A nanobody against the UPF0102 protein Nwi_0116

The nanobody covers a surface of Nwi_0116, a UPF0102 protein from Nitrobacter winogradskyi, made of an exposed helix, the loop and strand that follow it, and a neighboring loop bearing a tyrosine. Every structure and binding outcome described here is computed, and none has been measured.

Target sequence: MRVAAFHAGLSAERRAAAYLIAKGYRILARRFRTPYGEIDIVARRRQLLAFVEVKARRSLDDAAYAVTRKQQQRIINAAQAWLMAHPEHETFEFRFDAMLIAPRRLPRHLLGAFDAST

Starting nanobody, numbered sequentially rather than by an antibody scheme: QWQLVESGGGLVQAGGSLRLSCTASGFDFSELILGWYRQTAGNEREWVAFINPGGDAYYADSVKGRFTISRDNAKNTVYLQMNSLKPEDTAVYYCAAMNIYPGSGRGSFKRYWGQGTPVTVSS

Folding the sequences together gives this model.
Amino acid sequence: MRVAAFHAGLSAERRAAAYLIAKGYRILARRFRTPYGEIDIVARRRQLLAFVEVKARRSLDDAAYAVTRKQQQRIINAAQAWLMAHPEHETFEFRFDAMLIAPRRLPRHLLGAFDAST
Amino acid sequence: QWQLVESGGGLVQAGGSLRLSCTASGFDFSELILGWYRQTAGNEREWVAFINPGGDAYYADSVKGRFTISRDNAKNTVYLQMNSLKPEDTAVYYCAAMNIYPGSGRGSFKRYWGQGTPVTVSS
């Protein structure tokens, strides 16, 4: 029982990655972690880097899909680490996205769910 | 016009220490992400360490526990303290600063490079 609930999150990340690939993104990393934050999926499409938070839900009608300020800061920290470690992406733009995953539904991809400004 | 100027490189024996400094002119470091990179002949520039405006420090695995990055915003300077140096640490070391430009829907960034300071670690 507990193992099944644990695996639901991992399945959602796999589905999110597959959906991004179908939309023409290339996955650069999954579960990118730093001491100060993490990003579920780092993806690119042409010269755009998408830093994607995956949110698993019981239903896409669930209103609780916002990325909290605390999670936003953790994602921003990890994105900074990515950008510093990858100078080959110097000319790229970046965007912070959310991906909502529910059983038996196509993922909902929210482009620009938040930005780095305060 | 802005500049990044590195200093403190040189020749040191294995097990020794060096402290690199990088001072900016023409812009304020306080809101920038600051970092150090290194490059050996024939290879791509490799990330070593960076420090964000909040003081969170990040290190490449190859230098963790031996190198320490720090910043002094009053002096507009970033430092790399390199201890327990190994011959593998021999490289040209570059200072870098990154400015992030938030935009509606999409952000962008620009990285600025110093000219480099050579470090040689002899056995």
């Amino acid at each position: 029982m507990r193992v099944a609930a644990f695996h639901a999150g991992l399945s959602a990340e796999r589905r999110a990655a597959a959906y991004l690939i179908a939309k023409g993104y290339r996955i650069l990393a999954r579960r990118f972690r730093t001491p100060y934050g993490e990003i579920d999926i780092v993806a690119r499409r042409r010269q755009l880097l998408a830093f994607v938070e995956v949110k698993a839900r019981r239903s896409l009608d669930d209103a609780a899909y916002a990325v909290t300020r605390k999670q936003q800061q953790r994602i921003i920290n990890a994105a900074q680490a990515w950008l510093m470690a990858h100078p080959e992406h110097e000319t790229f733009e970046f965007r912070f996205d959310a991906m909502l995953i529910a059983p038996r539904r196509l993922p909902r991809h929210l482009l620009g769910a938040f930005d780095a400004s305060t | 016009q802005w500049q990044l100027v590195e200093s403190g490189g040189g020749l040191v024996q294995a097990g020794g220490s060096l402290r690199l400094s990088c001072t900016a002119s023409g812009f304020d470091f306080s809101e920038l992400i600051l970092g150090w990179y290194r490059q050996t002949a024939g290879n791509e520039r490799e990330w070593v360490a960076f420090i964000n405006p909040g003081g969170d420090a990040y290190y490449a695995d190859s230098v963790k526990g031996r190198f320490t990055i720090s910043r002094d915003n009053a002096k507009n300077t970033v430092y790399l303290q390199m201890n327990s140096l190994k011959p593998e640490d021999t490289a040209v070391y570059y200072c870098a600063a990154m400015n992030i430009y938030p935009g509606s829907g999409r952000g962008s960034f620009k990285r600025y490079w110093g000219q480099g300071t050579p470090v040689t670690v002899s056995s």

On the target helix, Q80, A81, L83 and M84 meet residues from the binder's three CDR loops and framework. CDR2 also lies against target Y36, while CDR3 reaches past target P87 and E90 to the strand carrying F94.

The first candidate makes G107M in CDR3, where the glycine shares a backbone hydrogen bond with target F94. Predicted binding is about the same, and the starting design remains the running best. Methionine keeps the bond and touches target F94, F96, D115 and A116, but a few contacts elsewhere lapse, perhaps offsetting the gain.

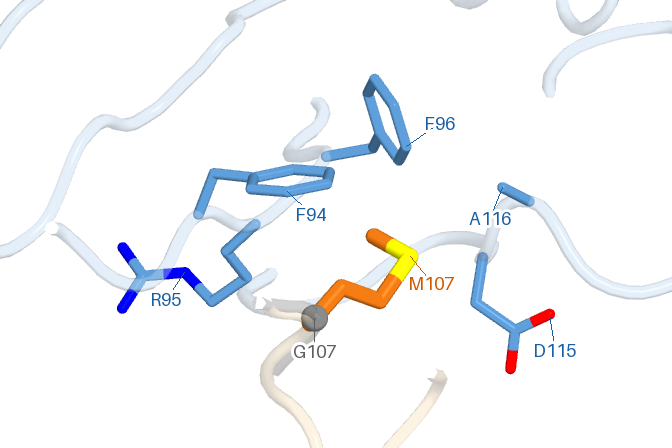
G107M near target F94, F96, D115 and A116, with the old residue gray, the new one orange and the target blue. Throughout, dashed lines are the polar contacts of just the one model drawn; only those that persist from model to model count as bonds in the text.

The second candidate combines I33T, A57P and G107S. In CDR1, I33 rests on target Q80 and M84, while the backbones of A57 and G107 bond to target Y36 and F94, respectively. It scores slightly below the running best. T33 retains only M84, whereas P57 and S107 keep their bonds and add packing against the same partners. No single mutation can be blamed from this result.

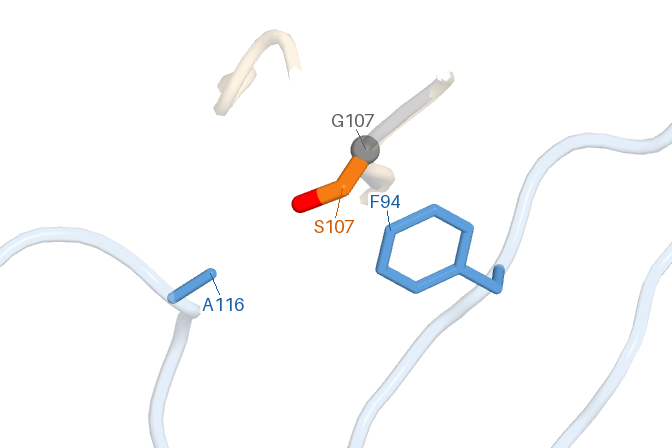
G107S beside target F94 and A116.

Next come D56L and A57P, at two CDR2 positions that both meet target Y36. Computed binding hardly moves, and neither is kept. Leucine lies against the tyrosine as aspartate did, and proline preserves the backbone bond, so the interface is much as before.

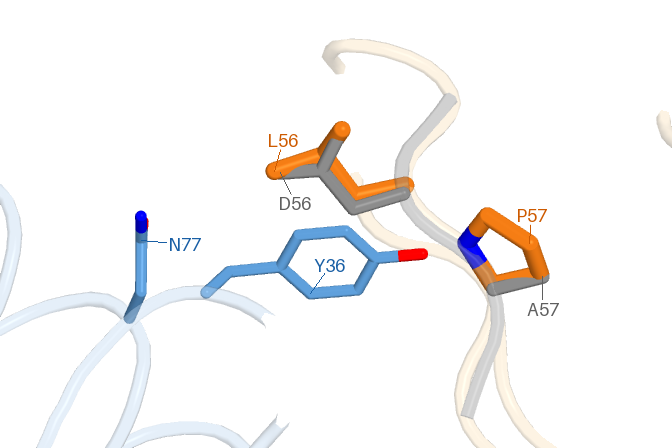
D56L and A57P with target Y36 and N77.

Another CDR2 candidate pairs N52S with D56F. N52 only grazes target N77 and Q80, and D56 leans on Y36. Predicted affinity is lower. Both new residues contact Y36, but binder A57 loses its bond to that tyrosine and binder Y58 leaves target A81. The bulky phenyl ring may unsettle the loop, though the serine could also contribute.

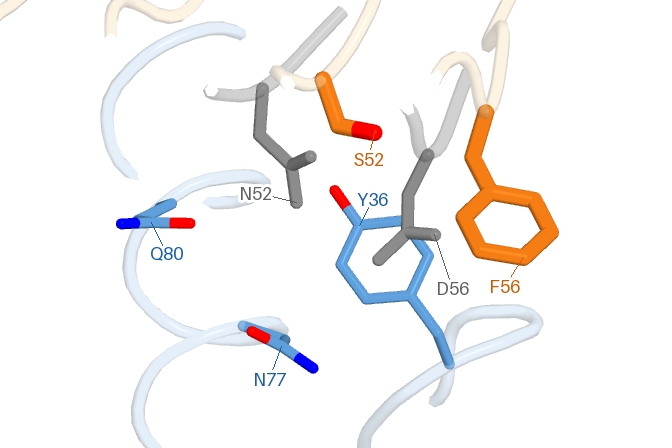
D56F and N52S among target Y36, N77 and Q80.

G107S is then tried alone, at the glycine whose backbone pairs with target F94. Computed binding goes up, and this becomes the running best. Serine keeps the hydrogen bond and adds contact with F94, probably filling a small space without disturbing its neighbors as methionine did. The second candidate's slight deficit therefore seems to lie with I33T, A57P or both in that setting.

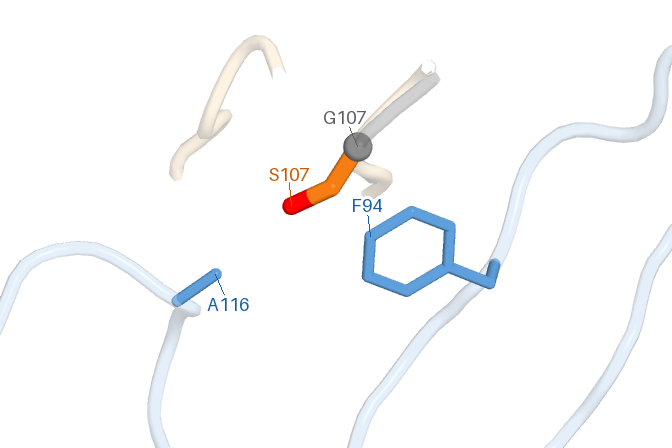
G107S with target F94 and A116.

To this design the next candidate adds A57F, M98W and S104T. A57 bonds to target Y36, M98 in CDR3 sits on target L83 and M84, and S104 has no lasting partner. Predicted binding is far weaker. F57 only brushes Y36, W98 keeps M84 alone, and T104 stays free. Framework residues Y37 and W47 lose their hold on target M84 and A85. A plausible reading is that the large indole wedges the helix away, although its effect is not isolated.

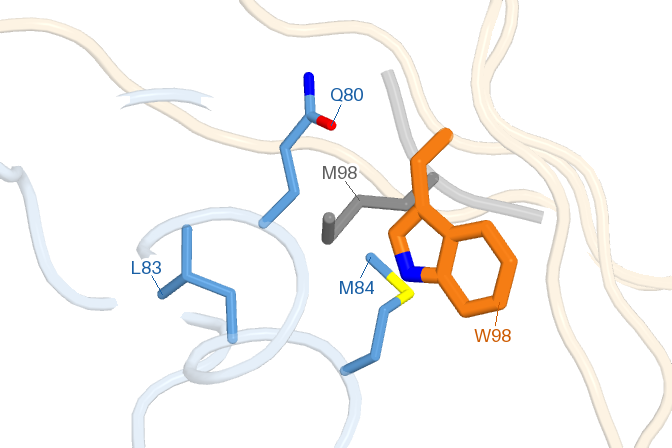
M98W against target Q80, L83 and M84.

A57N and I100S alter the alanine bonded to target Y36 and a CDR3 isoleucine resting on target F94. The calculation strongly disfavors the pair. N57 keeps the backbone bond, but S100 leaves F94 and makes a backbone hydrogen bond with target Q80. CDR3 rearranges, with P102 moving onto F94 and M98 losing target L83. Removing a hydrophobic support from this loop is the likelier cause.

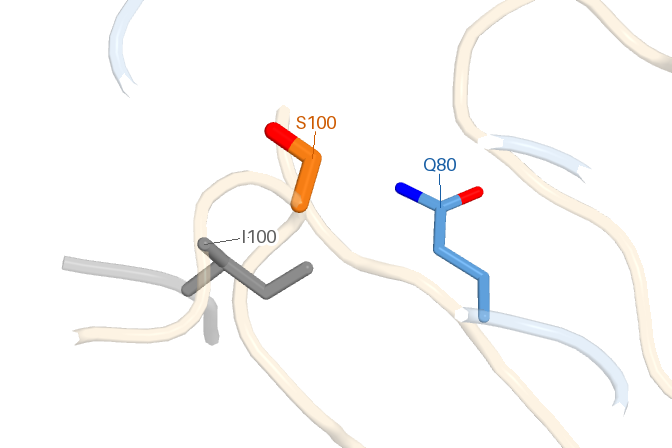
I100S near target Q80, with the old binder laid onto the new pose.

D56L returns, now with R111I. D56 touches target Y36, while R111 in CDR3 bonds to the backbone of target L83 and lies along P87. Predicted affinity is higher, and both mutations join G107S in the running best. L56 stays on Y36, and I111 keeps P87 while gaining a backbone hydrogen bond with target E90. Binder Y58 also gains a bond to the backbone of target N77. A compact nonpolar side chain may suit the proline surface, and the earlier neutral pair containing D56L points toward R111I without proving it.

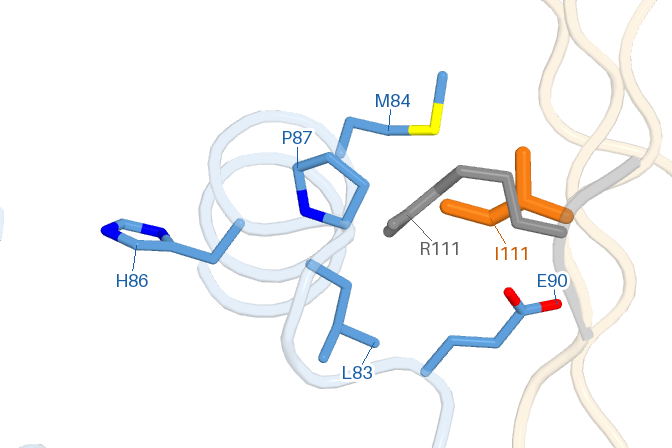
R111I among target L83, M84, P87 and E90.

Y58H changes a CDR2 tyrosine that spans target T34, P35, Y36 and A81 and bonds to N77. Computed binding goes down. Histidine contacts only Y36, suggesting that its smaller, more polar ring cannot bridge the target's loop and helix.

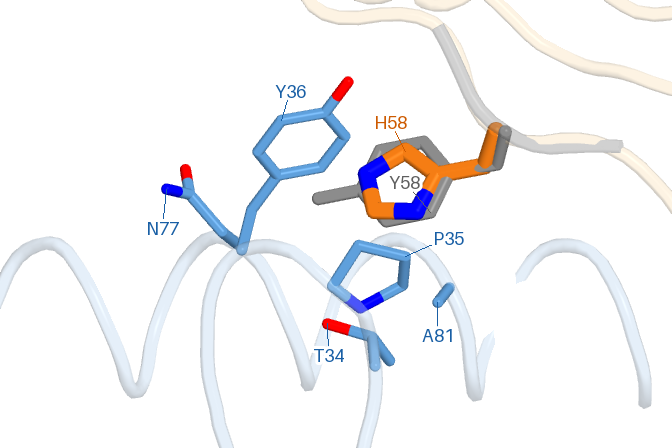
Y58H with target T34, P35, Y36, N77 and A81.

Three CDR3 mutations follow together: M98L, F109L and I111F. M98 covers target L83 and M84, F109 meets L83, H89, E90 and F94, and I111 engages P87 and E90. The candidate scores about level with the running best and is set aside. L98 keeps both partners, L109 retains only E90 and F94, and F111 spreads over M84, P87 and E90. Packing gained at one position may balance packing lost at another.

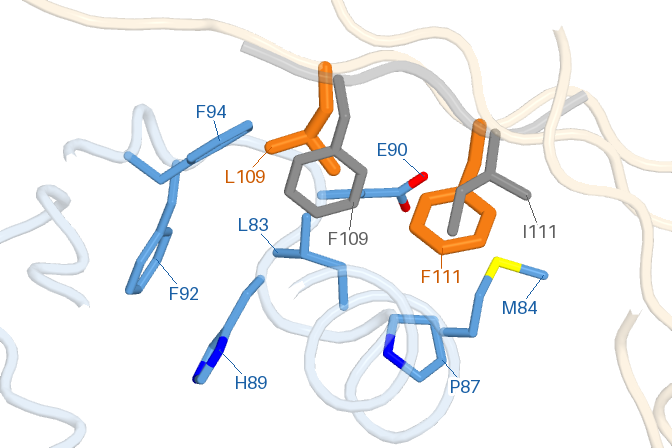
F109L and I111F near target L83, M84, P87, E90 and F94.

L56W enlarges the leucine lying on target Y36. Predicted binding is weaker. Tryptophan still touches Y36, but binder A57 and Y58 lose their contacts with it, and binder N52 loses a hydrogen bond to target Q80. As in the candidate with phenylalanine here, a large ring appears to crowd its neighbors.

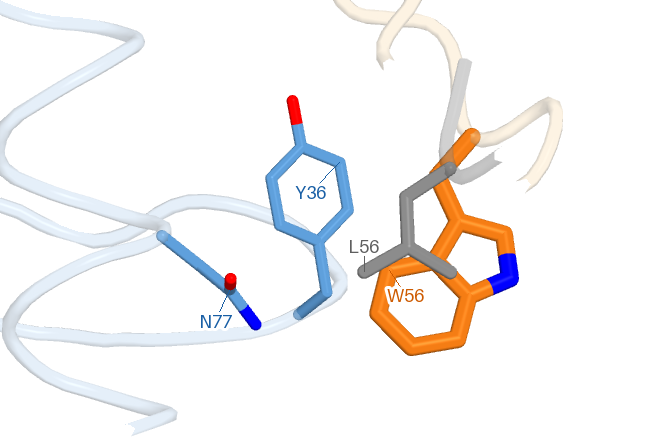
L56W beside target Y36 and N77.

I33T and A57P are now combined with Y58F. I33 touches target Q80 and M84, A57 bonds to Y36, and Y58 reaches from T34, P35 and Y36 to N77 and A81. The calculation favors this candidate, and all three mutations enter the running best. T33 keeps M84, P57 adds packing on Y36, and F58 holds T34, Y36 and A81 without the bond to N77. Binder N52 now bonds to N77, and M98 reaches target Q80. Removing the tyrosine hydroxyl may let CDR2 settle differently, but the credit belongs to the set, especially since I33T and A57P did not help earlier.

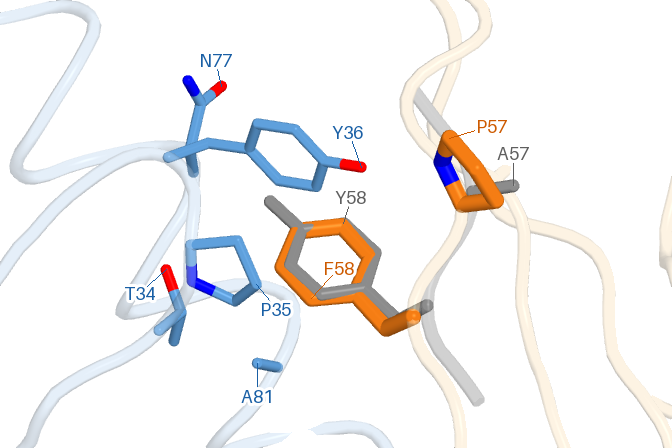
Y58F and A57P with target T34, P35, Y36, N77 and A81.

L56N puts a polar residue of similar size in place of the leucine on target Y36. Predicted affinity is essentially unchanged, so leucine stays. Asparagine still contacts Y36, although P57 loses its backbone bond. Size seems to matter more than polarity here, and loss of that bond alone is unlikely to explain the results with aromatic residues.

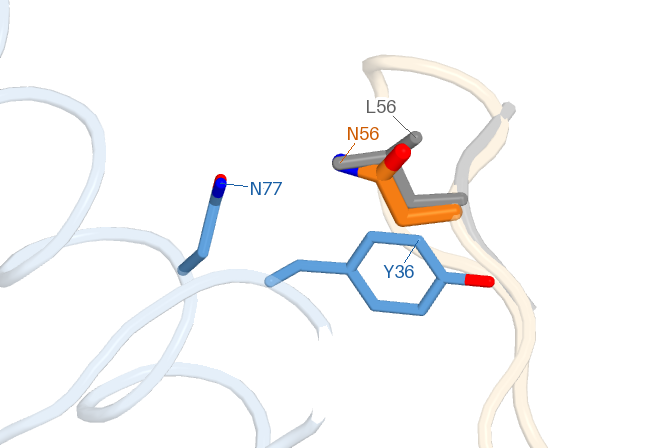
L56N next to target Y36 and N77.

F50M, G105A and S107V are tried together. In CDR2, F50 rests on target A81 and M84; in CDR3, G105 skims R95 and G112, and S107 pairs with F94. The candidate scores far below the running best. M50 keeps its helix partners and adds Y36, while A105 only grazes target D115. V107 gives up F94 and its backbone bond for target F96, D115 and A116, and binder N52 and P57 lose their hydrogen bonds too. Either disturbed loop, or both, could account for the drop.

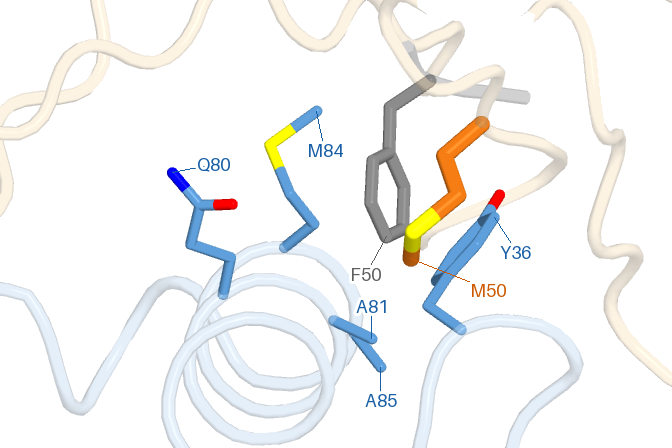
F50M among target Y36, Q80, A81, M84 and A85.

The best design overall carries I33T, D56L, A57P, Y58F, G107S and R111I. Its predicted binding is far stronger than that of the starting nanobody, and its interface is modelled with confidence.

Final sequence: QWQLVESGGGLVQAGGSLRLSCTASGFDFSELTLGWYRQTAGNEREWVAFINPGGLPFYADSVKGRFTISRDNAKNTVYLQMNSLKPEDTAVYYCAAMNIYPGSGRSSFKIYWGQGTPVTVSS

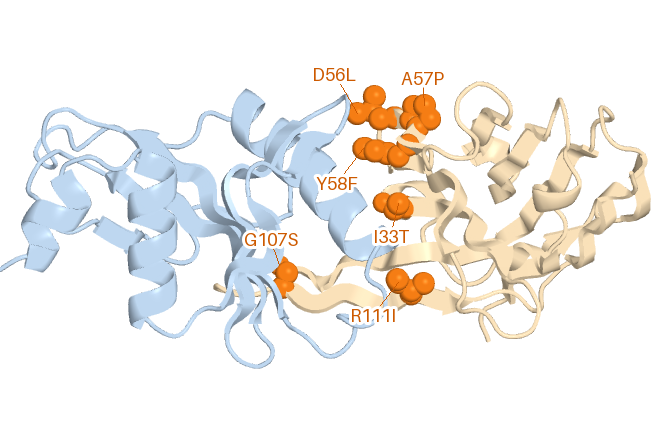
The whole final complex, with the target pale blue, the binder pale orange and side chains that differ from the start as orange spheres.

The predictions favor a binder that surrounds target M84 and its helix with mostly nonpolar surface, supplied here by T33, Y37, F50 and M98, with hydrogen bonds from Y37 and N52. Near target Y36, they favor a medium-sized residue at binder position 56 and a six-membered aromatic ring at 58, and they accept proline at 57. In CDR3, they favor hydrophobic residues at 100 and 109 against target F94, a small serine at 107 that preserves the backbone pairing, and a nonpolar residue at 111 against target P87. They disfavor large rings at 56 and histidine at 58. Tryptophan at 98, serine at 100, methionine at 50 and valine at 107 also call for caution, though each was seen only alongside other mutations.